Student: The target is an AraC family ligand binding domain-containing protein from Lactobacillaceae: MQIQHENVQVMPGLPFKYYEHSPLTSINVAPHWHQGIELNCLTAGDTLKFVTDGKTAEYRPGDIWAVNRRSVHSASGIPNADWEEFGLIIDDDFLQAQLPESTNWQITLVGPQASKIAPTAYTDIRAHLIAIHDLLTQGATDLVRLSVLSHFL

The starting design is a 90-residue minibinder: SKKKEKKKEMAKMKKELMELFMKLMKFMFKMMIEAKSAESNDDDDDDDSRILMKYLVLMFKIRFLGAMIKMEIIEEEEEEEEEEEEEEEQ

Here is the predicted structure of the unmutated complex.
């Protein structure tokens, strides 16, 4: 099994890459890694199997989780589950420039367990992930959305 | 013009996205500070830890606001260059 390095292209003028899975595609992501921290949100589907550095977790709609810098990760979900999932990959040059304290972060935001340990932070992070998603997909006018998306694509 | 209207809409959307992203990063930063304090503080002085956390969050806000201002300055410079190029081509 080959582990791929993803060269992340951030959105022009923004310090992150936004991605989402289409409901028409299955979730089957081969093991890969990238330099930046990844934040994920699952909003619909079934149980998503997610493997990070050889450790398996299961996520369900409503869950958020993080992938630390350079962690090898993969994901799989059953076909035809109407998957809705999105995430951000943070530009690591930007993050280290603005927040040098983050250099040695080991983020433990892993689904519902994190919501029990730090419930206020978990809820606030999830809400802002959803707000970014809504602005890019559902909350803007069609003209504004199309103009922004064509710039980033 | 239509070109200026699209640029204004794009800049507005970028600003909204940056503000949401800044808040997202603030809450992640707060979570990481609190998690680190919990590992080392069994029965220590909670007031000192809360003061340190407030200071670190303020420092993060100042740094991130500075990044947003730099991005606005760069966008203004690009708009001036495009206007000068359009005038020279006429």
């Amino acid at each position: 099994m080959q582990i791929q390095h993803e060269n992340v292209q951030v959105m022009p003028g923004l310090p992150f890459k936004y991605y989402e899975h289409s409901p028409l595609t299955s979730i089957n992501v081969a093991p890969h890694w990238h330099q930046g921290i990844e934040l994920n949100c699952l909003t619909a589907g079934d149980t998503l199997k997610f493997v990070t550095d050889g450790k398996t977790a299961e996520y369900r709609p409503g869950d958020i989780w993080a992938v630390n810098r350079r962690s090898v990760h993969s994901a799989s979900g059953i076909p035809n589950a109407d998957w809705e999932e999105f995430g951000l990959i943070i530009d690591d040059d930007f993050l280290q420039a603005q927040l040098p304290e983050s250099t040695n972060w080991q983020i433990t935001l892993v689904g519902p367990q994190a919501s029990k340990i730090a419930p206020t932070a978990y809820t606030d992070i999830r809400a802002h992930l959803i707000a970014i998603h809504d602005l890019l997909t559902q909350g803007a006018t069609d003209l504004v959305r199309l103009s922004v998306l064509s710039h980033f694509l | 013009s239509k070109k200026k209207e699209k640029k204004k809409e794009m800049a507005k959307m970028k600003k909204e996205l940056m503000e949401l992203f800044m808040k997202l990063m603030k809450f992640m930063f707060k979570m990481m500070i609190e998690a680190k304090s919990a590992e080392s503080n069994d029965d220590d002085d909670d007031d000192d830890s809360r003061i340190l956390m407030k200071y670190l969050v303020l420092m993060f806000k100042i740094r991130f606001l500075g990044a947003m201002i730099k991005m606005e300055i760069i966008e203004e410079e690009e708009e001036e260059e495009e206007e000068e190029e359009e005038e020279e081509e006429q």

How does it sit?

Tutor: The binder's first helix lies along a largely hydrophobic surface, with L17, F21, L24 and M28 facing target residues such as L14, F16, L39, I125 and I132. Its second helix meets the target around F94 and E101. All structures and binding effects here are computed rather than measured, and may be mistaken.

Student: What does F29Y do, in the first helix?

Tutor: The design ranks about the same. F29 rests against target L99 and W105. Tyrosine keeps L99 and hydrogen-bonds to E101 but leaves W105, perhaps an even trade. We keep the starting design.

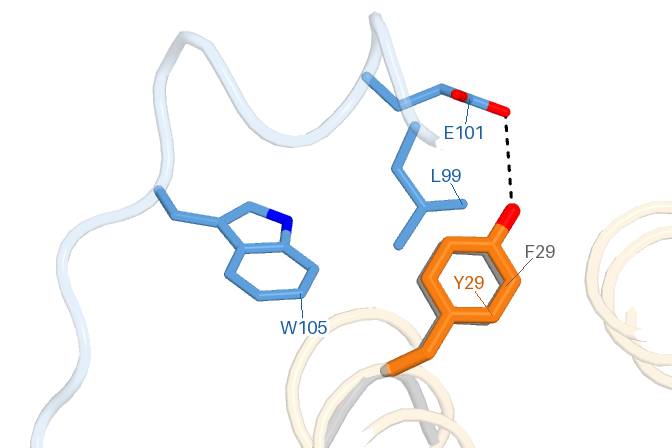
F29Y near target L99, E101 and W105, with the old side chain gray, the new one orange and target residues blue. Here and below, any dashes link polar atoms that lie close in one sampled model; the discussion ignores those that don't recur across predictions.

Student: And F64S, in the second helix?

Tutor: Predicted affinity holds steady. F64 lies against target F94, while serine only grazes F94 and Q98, so the ring seems dispensable. The mutation is not kept.

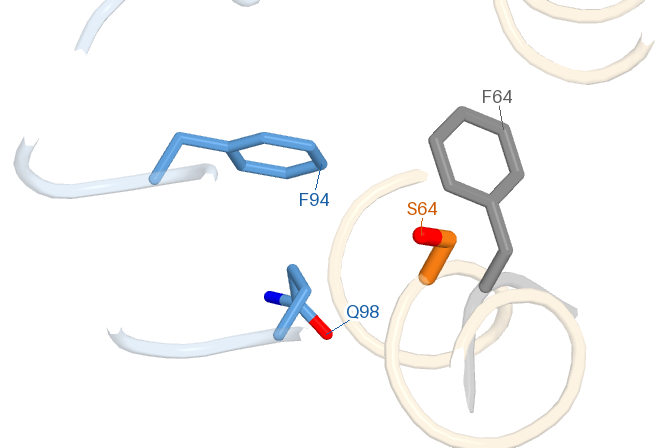
F64S beside target F94 and Q98.

Student: What about L24Q, midway along the first helix?

Tutor: It ranks far worse. Leucine nestles among target L39, I125, H128 and L129, whereas the variant has no reliable placement. Burying a polar amide among mostly greasy side chains is probably costly.

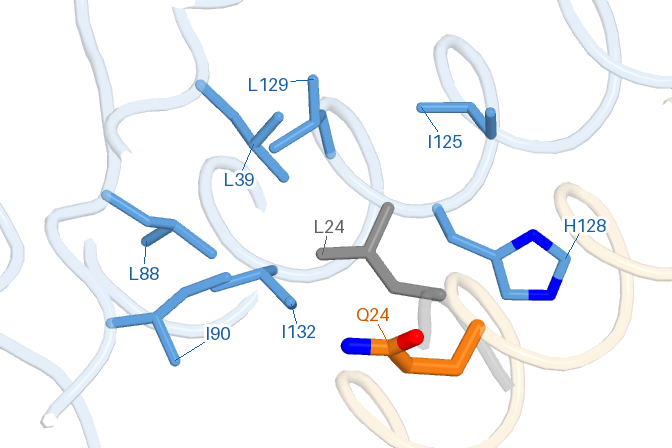
L24Q laid onto the earlier pose, among target L39, I125, H128 and L129.

Student: Suppose the first helix takes M25L/K36Q.

Tutor: The ranking hardly moves. Position 25 switches from target I90 to L95, one hydrophobic partner for another, and position 36 has no lasting contact either way. Neither mutation is kept.

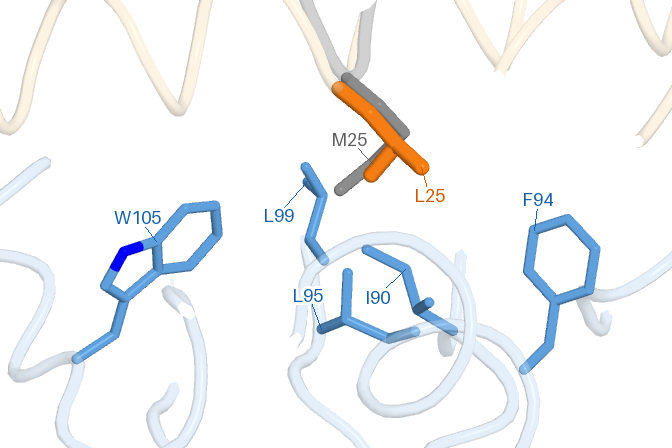
M25L near target I90, F94 and L95.

Student: And M10L/M32V, in the same helix?

Tutor: Predicted affinity is essentially unchanged. Neither residue at 10 settles against the target. M32 reaches target W105 and I107, while the shorter valine reaches only W105, apparently at little cost.

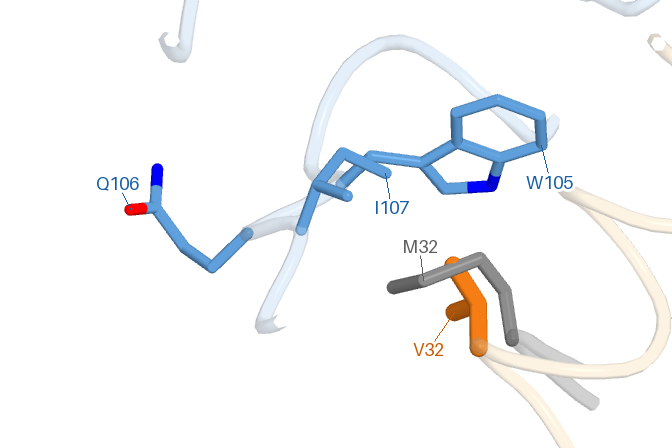
M32V beside target W105, Q106 and I107.

Student: How does the starting design fare with M10L/A35Q?

Tutor: Predicted affinity rises, making this the best design so far. L10 now touches target V148. Further along the helix, where alanine had no steady partner, Q35 lies against target T108 and hydrogen-bonds to its backbone. That bond is a plausible contributor, since the previous pair with M10L brought no gain, but neither mutation is tested alone. Both carry forward.

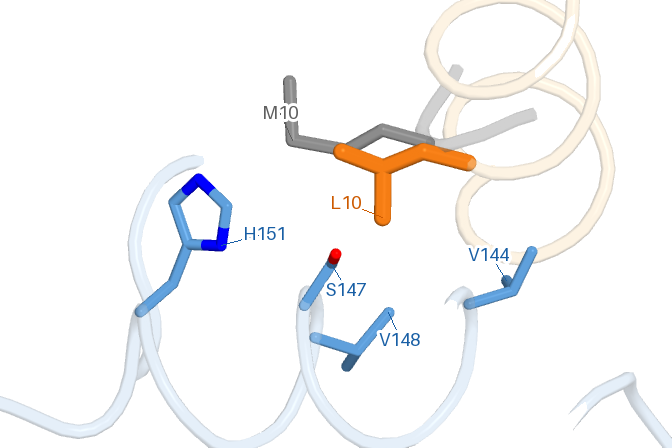
M10L near target V144, S147, V148 and H151.

Student: What happens when we add S40A?

Tutor: It ranks much as before. This first-helix position makes no steady target contact as serine or alanine, so S40 stays.

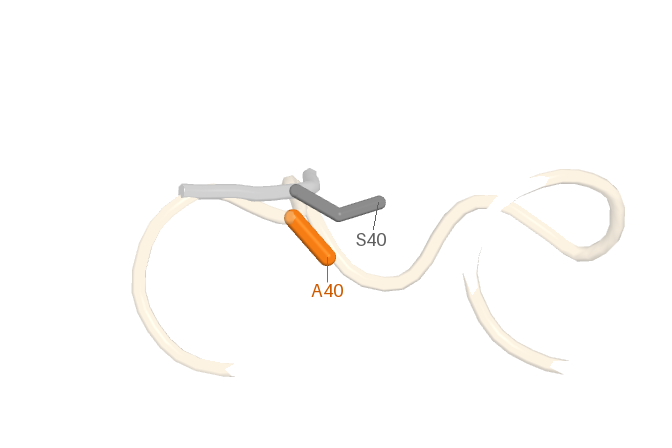
S40A, with no target residue close enough to draw.

Student: And M28E?

Tutor: Predicted affinity falls sharply. In the best design so far, M28 reaches from the first helix to target I37, L39, I90 and I107. The glutamate variant finds no convincing pose, probably because these residues cannot compensate a buried charge.

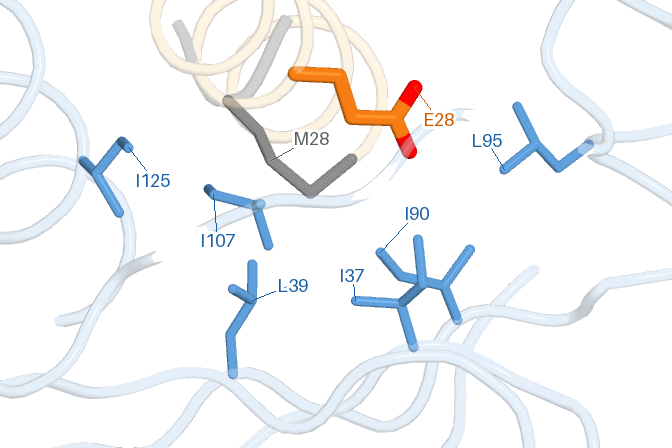
M28E laid onto the earlier pose, among target I37, L39, I90 and I107.

Student: What about F27G/R63K, one in each helix?

Tutor: This step ranks about level. F27 leans on target D124 and H128, whereas glycine merely brushes A121 and I125. Lysine retains R63's hydrogen bond to the backbone of target Q98 but loses its salt bridge with E101. Neither the ring nor that bridge looks essential, though we keep F27 and R63.

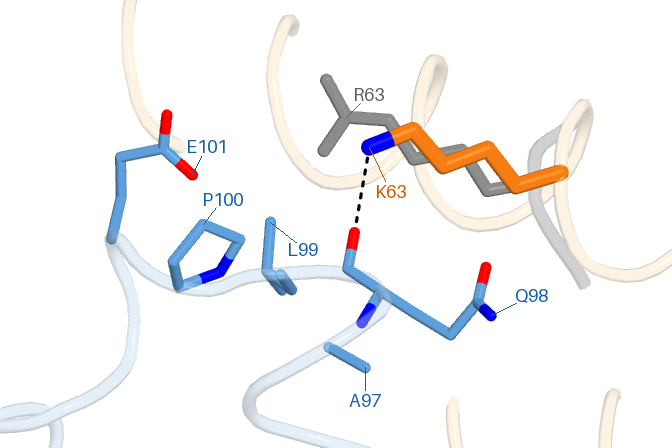
R63K beside target Q98, P100 and E101.

Student: How does F21E do, in the first helix?

Tutor: The design ranks much worse. F21 sits against target P15, F16 and I90, and with glutamate the binder cannot be placed confidently. A carboxylate would presumably give up water there and get little back.

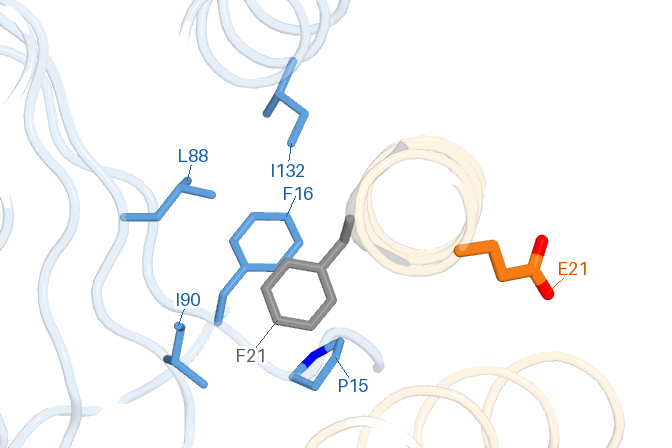
F21E laid onto the earlier pose, near target P15, F16 and I90.

Student: And L24W/L56A?

Tutor: Predicted affinity falls a long way, and no dependable pose emerges. Tryptophan may be too bulky for L24's pocket between target L39, I125, H128 and L129. But alanine also trims second-helix L56, which touches target L99, E101 and W105, so the blame cannot be divided.

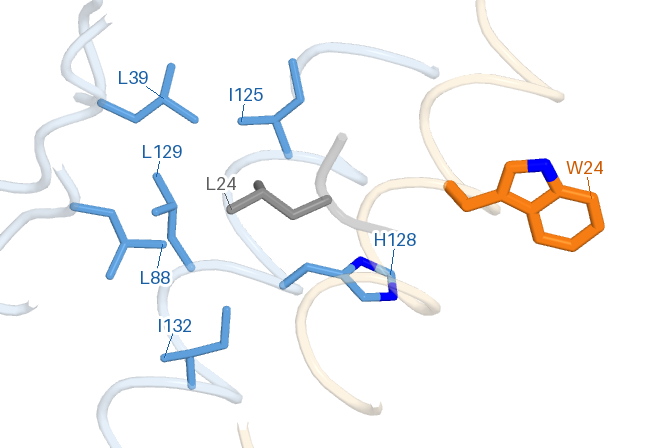
L24W laid onto the earlier pose, among target L39, I125, H128 and L129.

Student: What does F27N do on its own?

Tutor: It leaves the ranking about where it was. Asparagine keeps contact with target D124 and loses H128. As with glycine, this suggests position 27 needs no large hydrophobic group. The mutation is not kept.

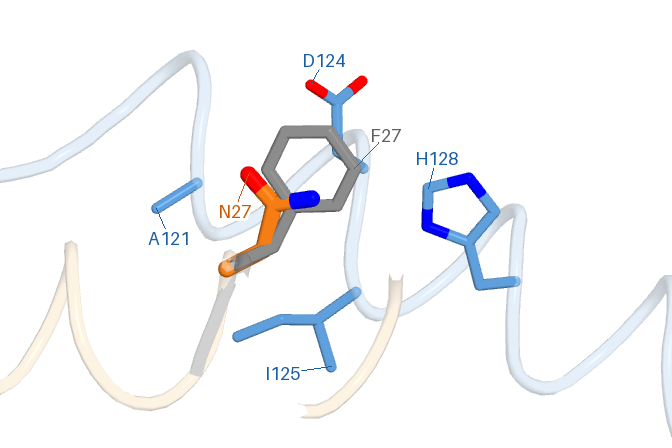
F27N near target D124 and H128.

Student: What comes of F21W/R63N?

Tutor: It ranks worse. W21 still meets target P15, F16 and I90, but N63 loses arginine's links to Q98 and E101. Crowding at 21, the shorter reach at 63, or both could be responsible.

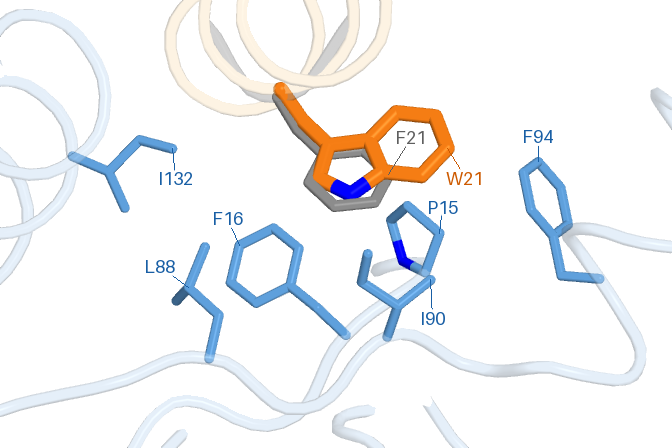
F21W near target P15, F16 and I90.

Student: And F21L?

Tutor: Predicted affinity rises, and L21 joins L10 and Q35 in the best design so far. Leucine has the same target partners as phenylalanine, P15, F16 and I90, so those alone don't explain the gain. Nearby, binder M18 and M25 gain target F94 and M28 gains W105, while some other contacts go. A smaller hydrophobic side chain may let the helix settle better.

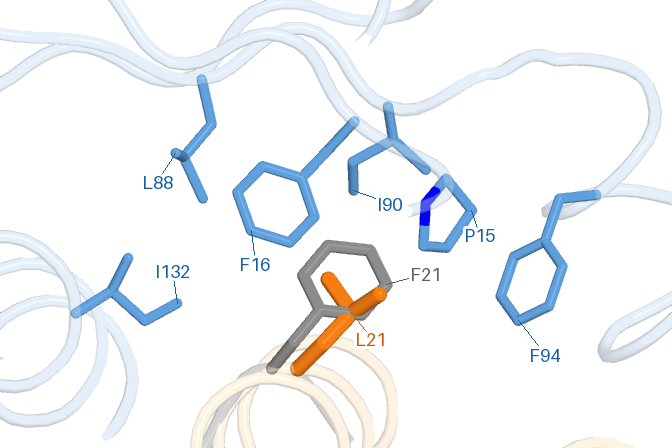
F21L near target P15, F16, I90 and F94.

Student: From there, what about E34D/R63F?

Tutor: That pair ranks worse. In the first helix, D34 touches target A118 just as glutamate does. F63 has no stable contact, giving up arginine's hydrogen bond to Q98, contact with P100 and salt bridge with E101. That makes position 63 the likelier cause, though it isn't isolated.

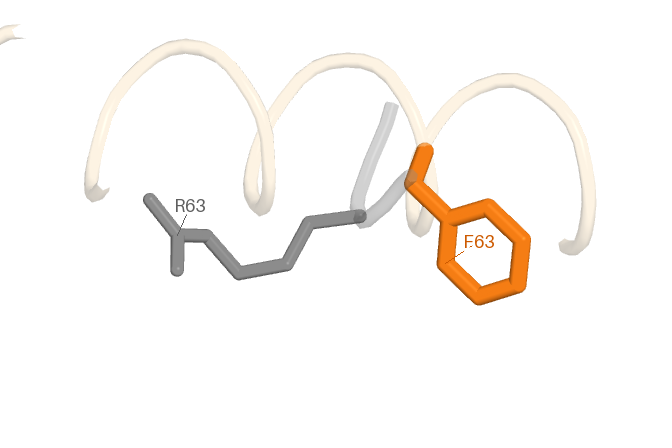
R63F with the old binder laid onto the new pose, and no target residue close enough to draw.

Student: And K14R/M31F, both in the first helix?

Tutor: Predicted affinity stays about the same. Arginine, like lysine, lies against target L14. F31 keeps methionine's contacts with target L109, A118, A121 and I125 and adds T108 and A114. There seems to be room for a ring, but the pair brings no clear gain and is not kept.

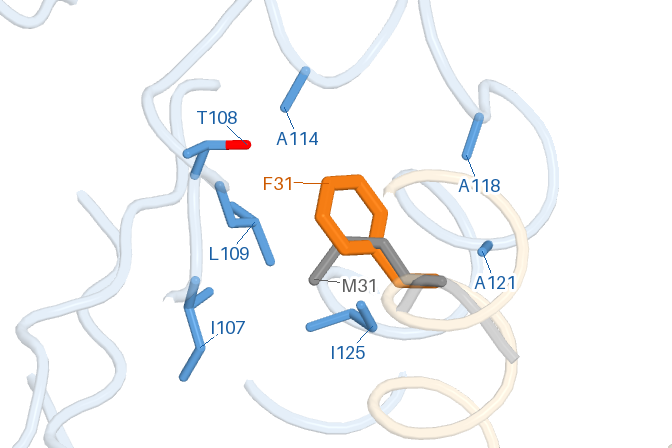
M31F among target T108, L109, A114, A118, A121 and I125.

Student: Which design is best overall?

Tutor: The one with M10L/F21L/A35Q, which ranks better than the start and has a confidently predicted interface: SKKKEKKKELAKMKKELMELLMKLMKFMFKMMIEQKSAESNDDDDDDDSRILMKYLVLMFKIRFLGAMIKMEIIEEEEEEEEEEEEEEEQ

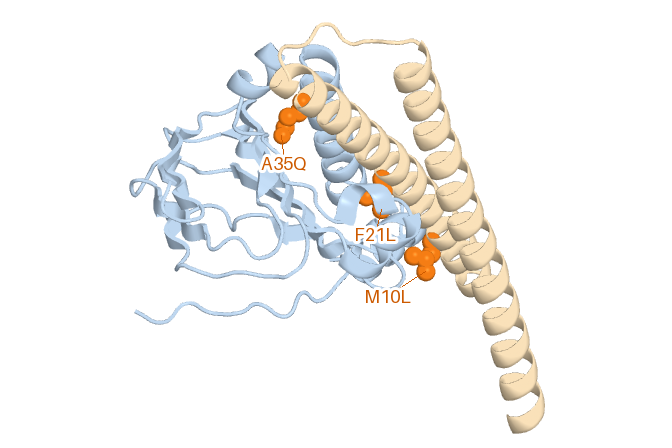
The whole final complex, with the target pale blue, the binder pale orange and side chains that differ from the start as orange spheres.

Student: So what does this target want from a binder?

Tutor: The predictions favor a helix with a hydrophobic face centered on binder positions 21, 24 and 28. That means leucine at 21 against target P15, F16 and I90, leucine at 24 against L39, I125 and L129, and methionine at 28 against L39, I90 and W105. Binder L17 and L20 extend that face, though no step tests them.

At the edges, they favor L10 together with Q35, which bonds to the backbone of target T108. A long, positive side chain at 63 that reaches the backbone of target Q98 also seems useful, on evidence from paired mutations. Binder positions 27, 29, 40 and 64 tolerate the substitutions tried.

The predictions argue most strongly against charge at 21 or 28 and a polar amide at 24. Less certainly, they disfavor tryptophan at 21 or 24, and asparagine or phenylalanine at 63.